Antibody design against a CBM-cenC domain-containing protein from Hymenobacter

The target was a CBM-cenC domain-containing protein from Hymenobacter, and the sequence used may represent a single domain of it.

Target sequence: MKNFLWVAALIGLAACSSSDEKKVDANTLTSTSFEEIAGWGVDMGTLSRERAHTGVYALKVDNAHDFSLTYDVVVGQVSPRKIKKINVHGWVFLPSTNTNAILGLQVTDPSQDNKAIWGDGIKMDEAVKDYNKWVEVSKDMEMPAELAPTHHLKMYLWRAGAIDPVYADDLSIQVIE

Starting antibody Fv: VH: EVQLQQSGPELVQPGASVKISCKTSGYLFPNAIIHWVKQSHGKSLEWIGGIRLDTGETSYKQSFKDKATLTVDKSSSTAYMELNSLTSEDSAVYYCATTKFEYWGQGTLVTVSA VL: DILLTQSPAILSVSPGERVSFSCRASQSVDMKLHWFQQRINGSPRLLIEYIVIKASGIPSRFSGSGSGTDFTLTINSVESEDIADYYCQQTKSLPYTFGSGTKLEIK

Modelled complex:
């Protein structure tokens, strides 16, 4: 708790550094091993030490937590150009076949009370065929034509009715058009 | 690809029972659920209940708890729904569907007539 | 039980028009709101899951939006094969429930 809260406080400081990094690498919206969580927030209880692909931490969802820490950015603040296509990449761990989750993305419109206007995801019951090991997943996603600079792009690990826990690590979003 | 094949139409008398089958093929997770859904002519869909294929654990909408019995035969990958004490109000098309309702059977018409 | 109210009961439009289907929940269903198409004599077909995520094989003209209790399915340019009944469904709470449906007719 104390060390983790200190890491969260450093995320505030890293947010200043992250703005410099985003200017240098405009095509990377996020890329994290969850040792640093700049751009990710809420429900810190979903940051787990139980297993990780790299480093110490990974996202976990289970019966207690339907949604993980959420990446949440204002589109116009992270991209000077309209984003047409992104690549979502990461590593996921399903302990057994007794689980089903989604690495989910959505766009919300704050002017409409945060209404979700677009979504996509990597569905683990489609993407994962090997269990009790880390599996690499990737998907290209078309952004909505109505995407606006004031919209929020969000990404999270989502339990979606899974019984056993699900883990995700080394997640990234790259702009590819 | 996952497919759900249901048993054929049933014409039955009031008071009788009927047992509808739903055979699954293709890959399903072991903890998959088979849901059962009723659709009376010209009406919306009504969830009856679901059964876990691996454990046989069931859940039912309260109004169907004494009407429907869900079972599974793991060796044949087949789920069953038995409807008892049939009345004309049970005449409908009955569907089976997978865990997230992503695959549906073709439906089984049950007609209850005197 | 969570009541889903769909409106209108019937939509009648010309090919190429944009059409929107409304679904309102009696209480929050979070993100667990789904849309189905059912053609005449067909089984229900999953179109959109979790408000916004298109199911596999669903044409790009279909999209979903909404939050909490107010949800919309949109077809941005209606085609003749879109003639069907459309249902919303919630899976937040047992018993799972479906809306009353909206029939799409093409002039």
């Amino acid at each position: 708790m104390k060390n983790f809260l200190w890491v969260a406080a450093l995320i505030g400081l890293a947010a200043c550094s992250s703005s410099d990094e985003k200017k240098v690498d405009a095509n990377t919206l996020t890329s994290t091993s969850f040792e640093e969580i700049a751009g990710w927030g809420v429900d810190m209880g979903t940051l787990s030490r139980e297993r990780a692909h790299t480093g110490v931490y990974a996202l976990k969802v289970d019966n207690a937590h339907d949604f993980s820490l959420t990446y949440d950015v204002v589109v116009g603040q992270v991209s000077p150009r309209k984003i047409k296509k992104i690549n979502v990449h990461g590593w996921v761990f399903l302990p057994s076949t007794n689980t089903n989750a989604i690495l989910g993305l959505q766009v919300t419109d704050p002017s409409q009370d945060n209404k979700a206007i677009w979504g996509d995801g990597i569905k683990m019951d489609e993407a994962v065929k090997d269990y009790n090991k880390w599996v690499e997943v990737s998907k290209d996603m078309e952004m909505p034509a109505e995407l606006a600079p004031t919209h929020h792009l969000k990404m999270y690990l989502w339990r979606a009715g899974a019984i056993d826990p699900v883990y995700a690590d080394d997640l990234s979003i790259q702009v590819i058009e | 690809e996952v497919q759900l094949q249901q048993s054929g139409p049933e014409l039955v008398q009031p008071g009788a029972s009927v047992k509808i089958s739903c055979k699954t093929s293709g890959y399903l997770f072991p903890n998959a659920i088979i849901h059962w859904v009723k659709q009376s002519h010209g009406k919306s869909l009504e969830w009856i209940g679901g059964i876990r294929l691996d454990t046989g654990e069931t859940s039912y909408k309260q109004s169907f708890k004494d009407k429907a019995t869900l079972t599974v035969d793991k060796s044949s990958s087949t789920a069953y729904m038995e409807l008892n004490s049939l009345t004309s109000e049970d005449s409908a098309v009955y569907y089976c569907a997978t865990t997230k309702f992503e695959y549906w059977g073709q439906g089984t018409l049950v007609t209850v007539s005197a | 039980d969570i009541l889903l109210t769909q409106s209108p009961a019937i939509l009648s439009v010309s090919p190429g028009e944009r059409v929107s289907f409304s679904c309102r929940a009696s209480q929050s269903v979070d993100m667990k709101l789904h849309w189905f198409q059912q053609r005449i004599n067909g089984s229900p077909r999953l179109l959109i899951e979790y408000i916004v995520i298109k199911a596999s094989g669903i044409p790009s003209r279909f999209s979903g939006s909404g939050s909490g209790t107010d949800f919309t399915l949109t077809i941005n340019s209606v085609e003749s094969e879109d003639i069907a009944d459309y249902y919303c469904q919630q899976t937040k709470s047992l018993p799972y429930t479906f809306g009353s449906g909206t029939k799409l007719e093409i002039k």

The site combined a strand surface (I102, A116 to G121, Y156, W158), a short helix carrying the acidic D125 and E126, and loops around F67, T97 and A160. Antibody residues are prefixed H: for the heavy chain and L: for the light chain, and target residues have no prefix. Numbering runs sequentially along each chain rather than following an antibody scheme.

All structures and binding effects described here were computed, not measured. Each candidate was built from and compared with the best design so far, called the template.

1. L:M31P weakened the modelled interaction. The flexible CDR-L1 methionine had rested against the aromatic rings of F67 and W158. Proline is shorter and constrains the backbone, either of which could have disturbed that fit. The candidate could not be placed reliably on the target, so its own contacts were unknown, and it was set aside.

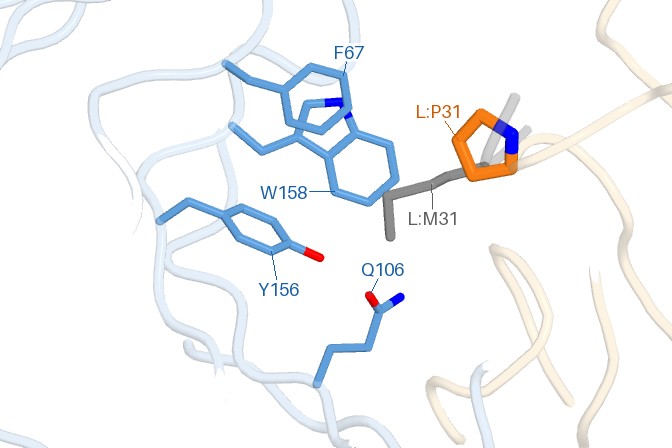
L:M31P near F67, Y156 and W158, with the old side chain in gray, the new one in orange and target residues in blue. Only one of the repeated predictions is pictured each time, with dashes for its possible hydrogen bonds; only those that persist from model to model count as bonds in the text.

2. H:K100N with L:M31E scored below the template. The CDR-H3 lysine had formed a salt bridge with D125, which neutral asparagine cannot do, while glutamate put a charge where methionine had met aromatic rings. Either change could have been costly, but no dependable complex emerged and neither was kept.

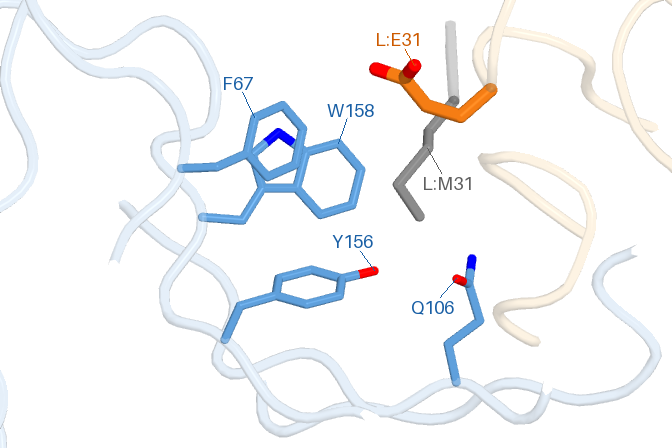
L:M31E alongside F67, Q106, Y156 and W158.

3. Combining H:N31Q and H:K100E was expected to reduce affinity. H:N31, in CDR-H1, had only grazed N98 and I163, and glutamine lengthened it without altering its chemistry. Reversing the charge that faced D125 seemed the likelier liability, although the binding mode was uncertain and the two effects could not be separated.

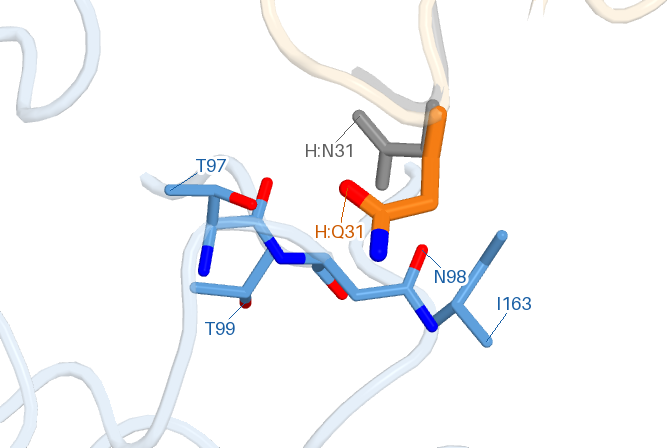
H:N31Q near T97, N98 and I163, with the candidate laid onto the earlier design's pose.

4. H:K100Y on its own scored below the template. A bulky, neutral ring replaced the flexible cation that had paired with D125. With no reliable pose to inspect, lost charge and poor fit both remained possible explanations. The lysine stayed.

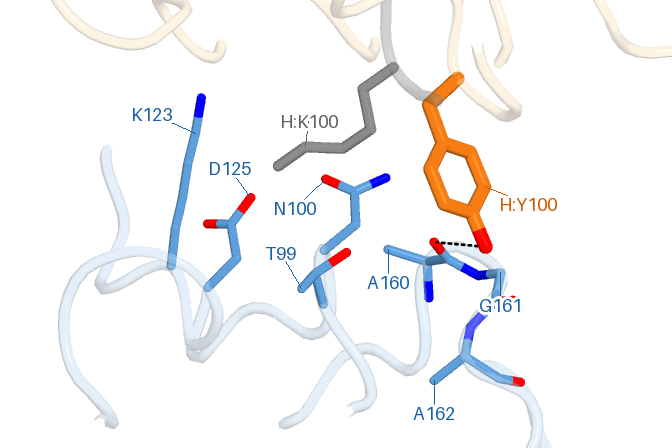
H:K100Y among N100, K123, D125 and A160.

5. With H:K100L and L:E49Q, the modelled interaction got weaker. The template had salt bridges from H:K100 to D125 and from the framework residue L:E49 to K123. Neutralizing both antibody partners plausibly removed useful attraction, though the new complex was too uncertain to confirm this.

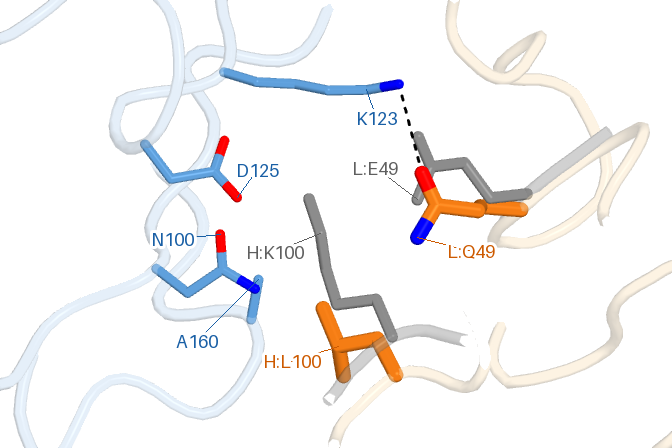
H:K100L and L:E49Q with K123, D125 and A160.

6. The pair H:F29H and L:I53V was expected to reduce affinity. H:F29, in CDR-H1, had leaned on D125, and L:I53, in CDR-L2, had covered G119 and D120. Both replacements were smaller and may have filled their places less well, but no trustworthy pose was found.

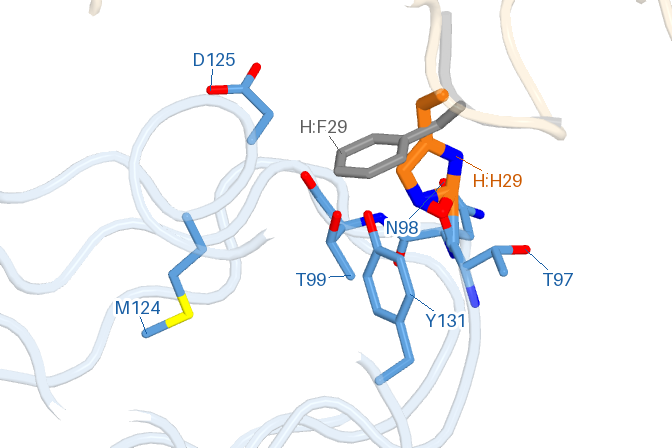
H:F29H near T97, M124, D125 and Y131.

7. L:V52Q gave a weaker modelled interaction. This CDR-L2 valine had sat against the strand at A116, W118 and G119. A long, flexible amide may have suited that close fit less well than a compact branched side chain. Its placement was unresolved, and the starting design remained the template.

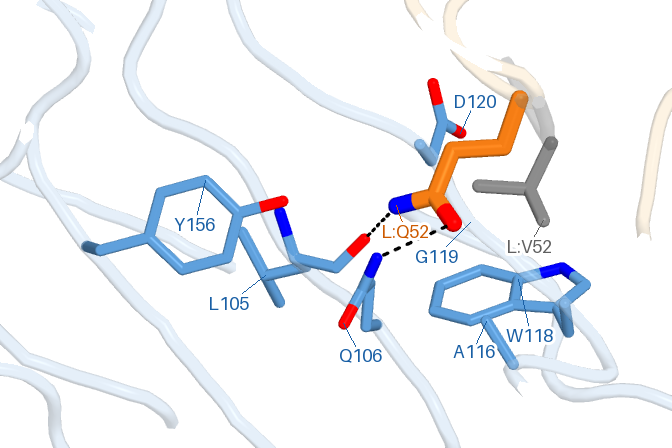
L:V52Q beside Q106, A116, W118 and G119.

8. H:K100L together with L:I53L scored below the template. The heavy-chain change removed the charge facing D125, while the light-chain change only moved a branch point in the side chain over G119 and D120. Without a credible pose or separate tests, neither could be held responsible.

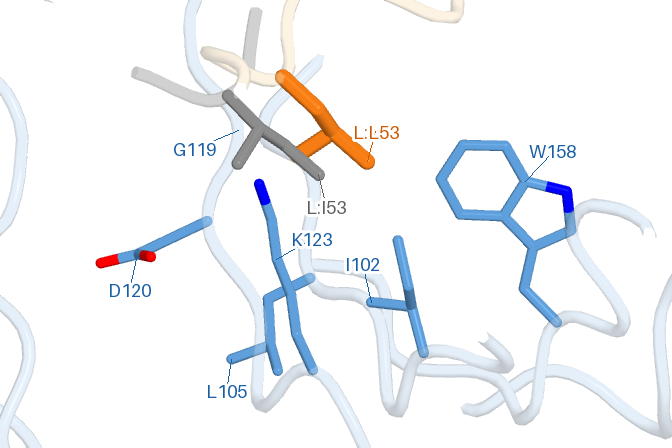
L:I53L near I102, G119, D120 and K123.

9. L:V52T was expected to enhance affinity. Threonine retained valine's contacts with A116, W118 and G119 and added a hydrogen bond to the G119 backbone. It has nearly the same shape as valine, with a hydroxyl in place of a methyl group. Unlike glutamine, it apparently supplied a polar group without extra length. This candidate became the template.

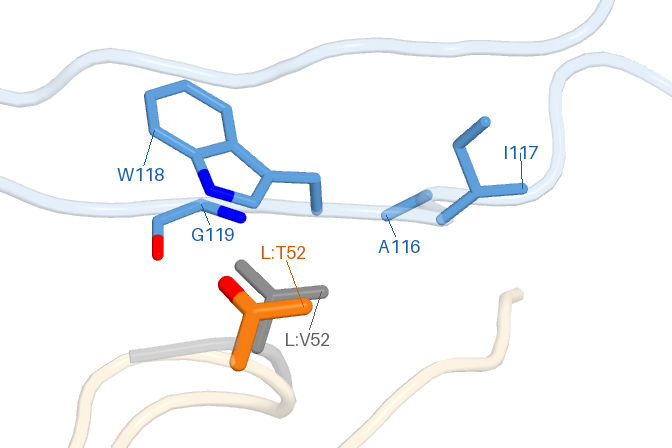
L:V52T against A116, I117, W118 and G119.

10. L:M31I with L:Y50F scored far below the new template. L:M31 had touched F67 and W158, and L:Y50, in CDR-L2, had touched I102 and W158. Both changes look conservative, but one added branching near the backbone and the other removed a hydroxyl. No reliable complex was obtained, and the old contacts did not explain so large a drop.

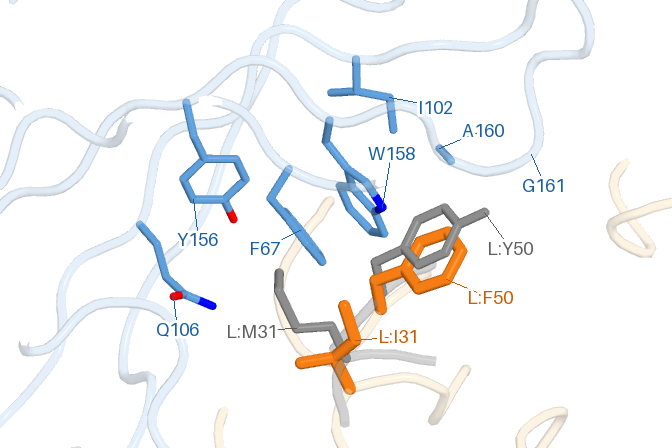
L:Y50F and L:M31I around F67, I102, Y156 and W158.

11. H:F29V plus L:I53V made the modelled interaction much weaker. In this template, H:F29 lay against T97 and N98, and L:I53 against I102 and D120. As in candidate 6, both side chains shrank and the pose became uncertain. This suggested that at least one of these positions needed more reach.

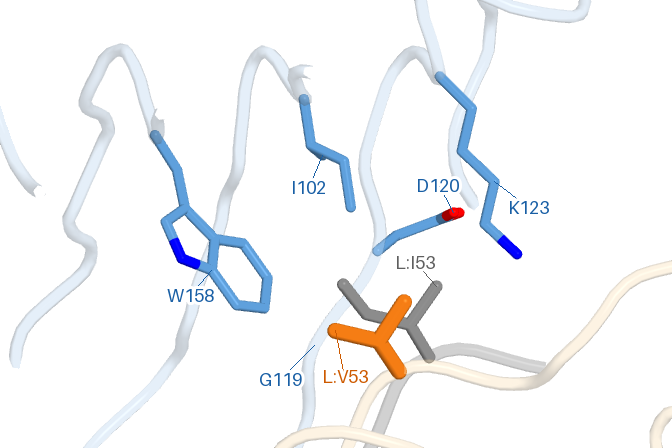
L:I53V near I102, G119, D120 and W158.

12. H:F29R plus L:I53L strengthened the modelled interaction. Where phenylalanine had rested on T97 and N98, arginine hydrogen-bonded to the T97 and T99 backbones and to Y131, and lay against D125. Its long arm and hydrogen-bond donors seemed well suited to this polar region. Leucine kept the I102 and D120 contacts and also reached G119 and K123. Elsewhere, L:E49 gained close contact with K123, while H:K100 lost contact with the target's N100. Neither change was tested alone, so they shared the credit, and both entered the template.

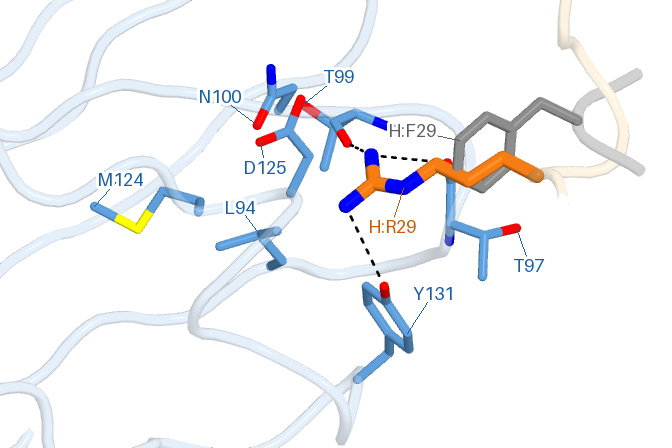
H:F29R among T97, T99, D125 and Y131.

13. H:K100N with L:L53W was expected to reduce affinity. Asparagine turned the D125 salt bridge into a hydrogen bond, and H:E102 came close to the like-charged E126. Tryptophan spread onto G104 and G121 but no longer touched K123. L:T52 also lost contact with G119, and L:K54 lost its backbone hydrogen bond to K123. The large ring may have displaced its neighbours, though the altered charge balance could equally have mattered. The template was retained.

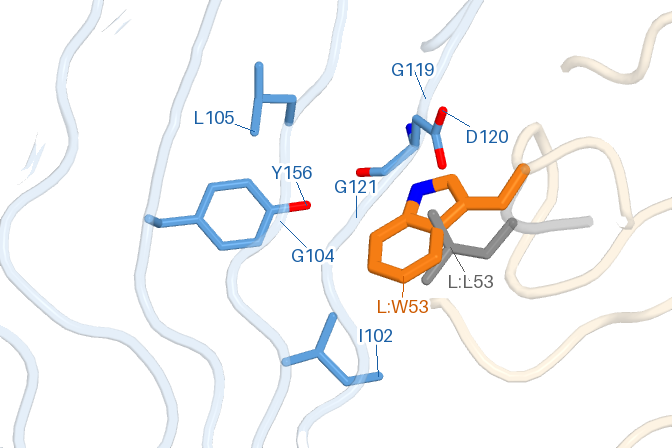
L:L53W over I102, G104, G119, D120 and G121.

14. A much weaker modelled interaction followed H:Y27G and L:T52I. The CDR-H1 tyrosine had only brushed T97, and glycine made no lasting contact. Isoleucine still met A116, W118 and G119 and reached Q106 as well, so the contacts did little to explain the size of the loss. The missing hydroxyl at L:52 or a loosened CDR-H1 might have contributed. Both changes were dropped.

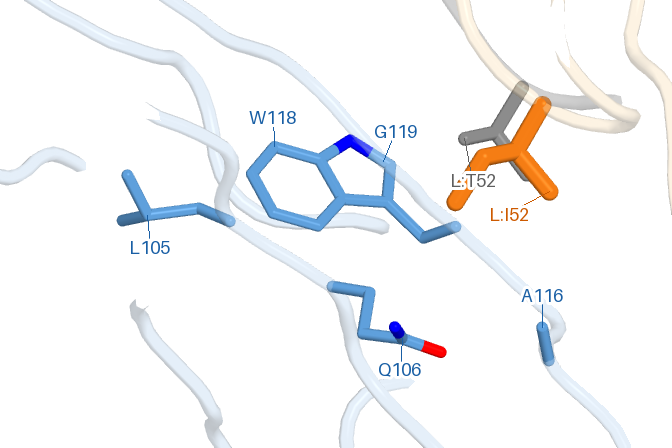
L:T52I beside Q106, A116, W118 and G119.

15. H:P30G with L:Y50L scored above the template. The CDR-H1 proline had made only slight contact with T97, whereas glycine formed a backbone-to-backbone hydrogen bond with it, perhaps helped by its flexibility and the backbone NH that proline lacks. Leucine kept tyrosine's contact with W158 and traded I102 for F67 and Y156. H:T99 gained contact with G161, L:M31 reached Y156, and L:K32 formed a salt bridge with D66. Meanwhile, H:R29 lost its hydrogen bonds to the T97 and T99 backbones, and H:K100 lost its salt bridge with D125. The gain therefore seemed to reflect a wider rearrangement, attributable to neither change alone. Both were kept.

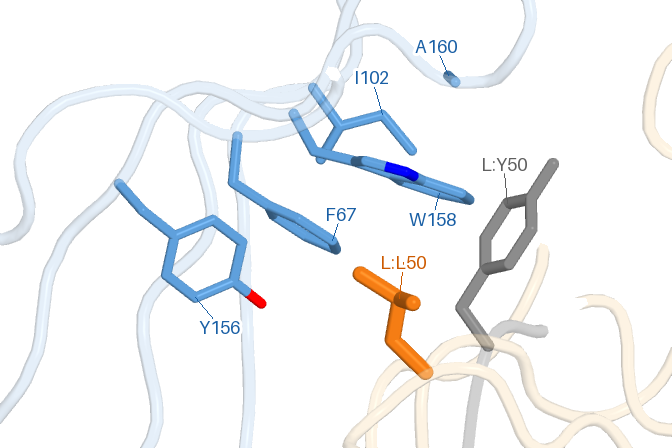
L:Y50L among F67, I102, Y156 and W158.

Candidate 15 was the best design overall, carrying H:F29R, H:P30G, L:Y50L, L:V52T and L:I53L. It scored far above the starting design, and its interface was predicted with confidence.

Final antibody Fv: VH: EVQLQQSGPELVQPGASVKISCKTSGYLRGNAIIHWVKQSHGKSLEWIGGIRLDTGETSYKQSFKDKATLTVDKSSSTAYMELNSLTSEDSAVYYCATTKFEYWGQGTLVTVSA VL: DILLTQSPAILSVSPGERVSFSCRASQSVDMKLHWFQQRINGSPRLLIELITLKASGIPSRFSGSGSGTDFTLTINSVESEDIADYYCQQTKSLPYTFGSGTKLEIK

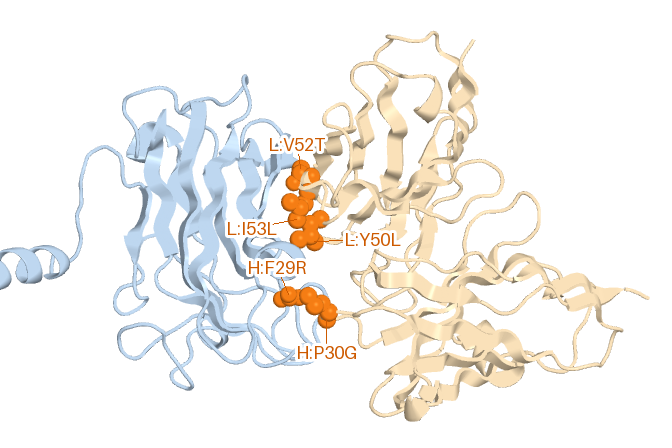
The whole final complex, with the target in pale blue, the antibody in pale orange and side chains that differ from the start as orange spheres.

For this target, the predictions favored compact CDR-L2 side chains on the strand surface: leucine at L:50 against F67, Y156 and W158, threonine at L:52 against A116 and W118, and leucine at L:53 against I102 and D120. Only threonine was shown to help by itself, although its G119 hydrogen bond was absent from the final model. In CDR-H1, they favored a long hydrogen-bond donor at H:29, where arginine finally engaged Y131 and the M124 and V128 backbones, next to a glycine at H:30 bonding to T97. Unchanged residues completed the interface, including L:K32 at D66, L:S56 at E126, the L:G66 backbone at A116, and H:A32, H:I33 and H:R52 around I163.

The predictions also favored keeping L:M31 and H:K100. Every candidate that replaced either scored lower, even though the lysine ended up against A160 without its D125 salt bridge. They argued against glutamine at L:52 and, less firmly because these changes came in pairs, against isoleucine there, tryptophan at L:53, neutralizing L:E49, and shrinking H:29 and L:53 together.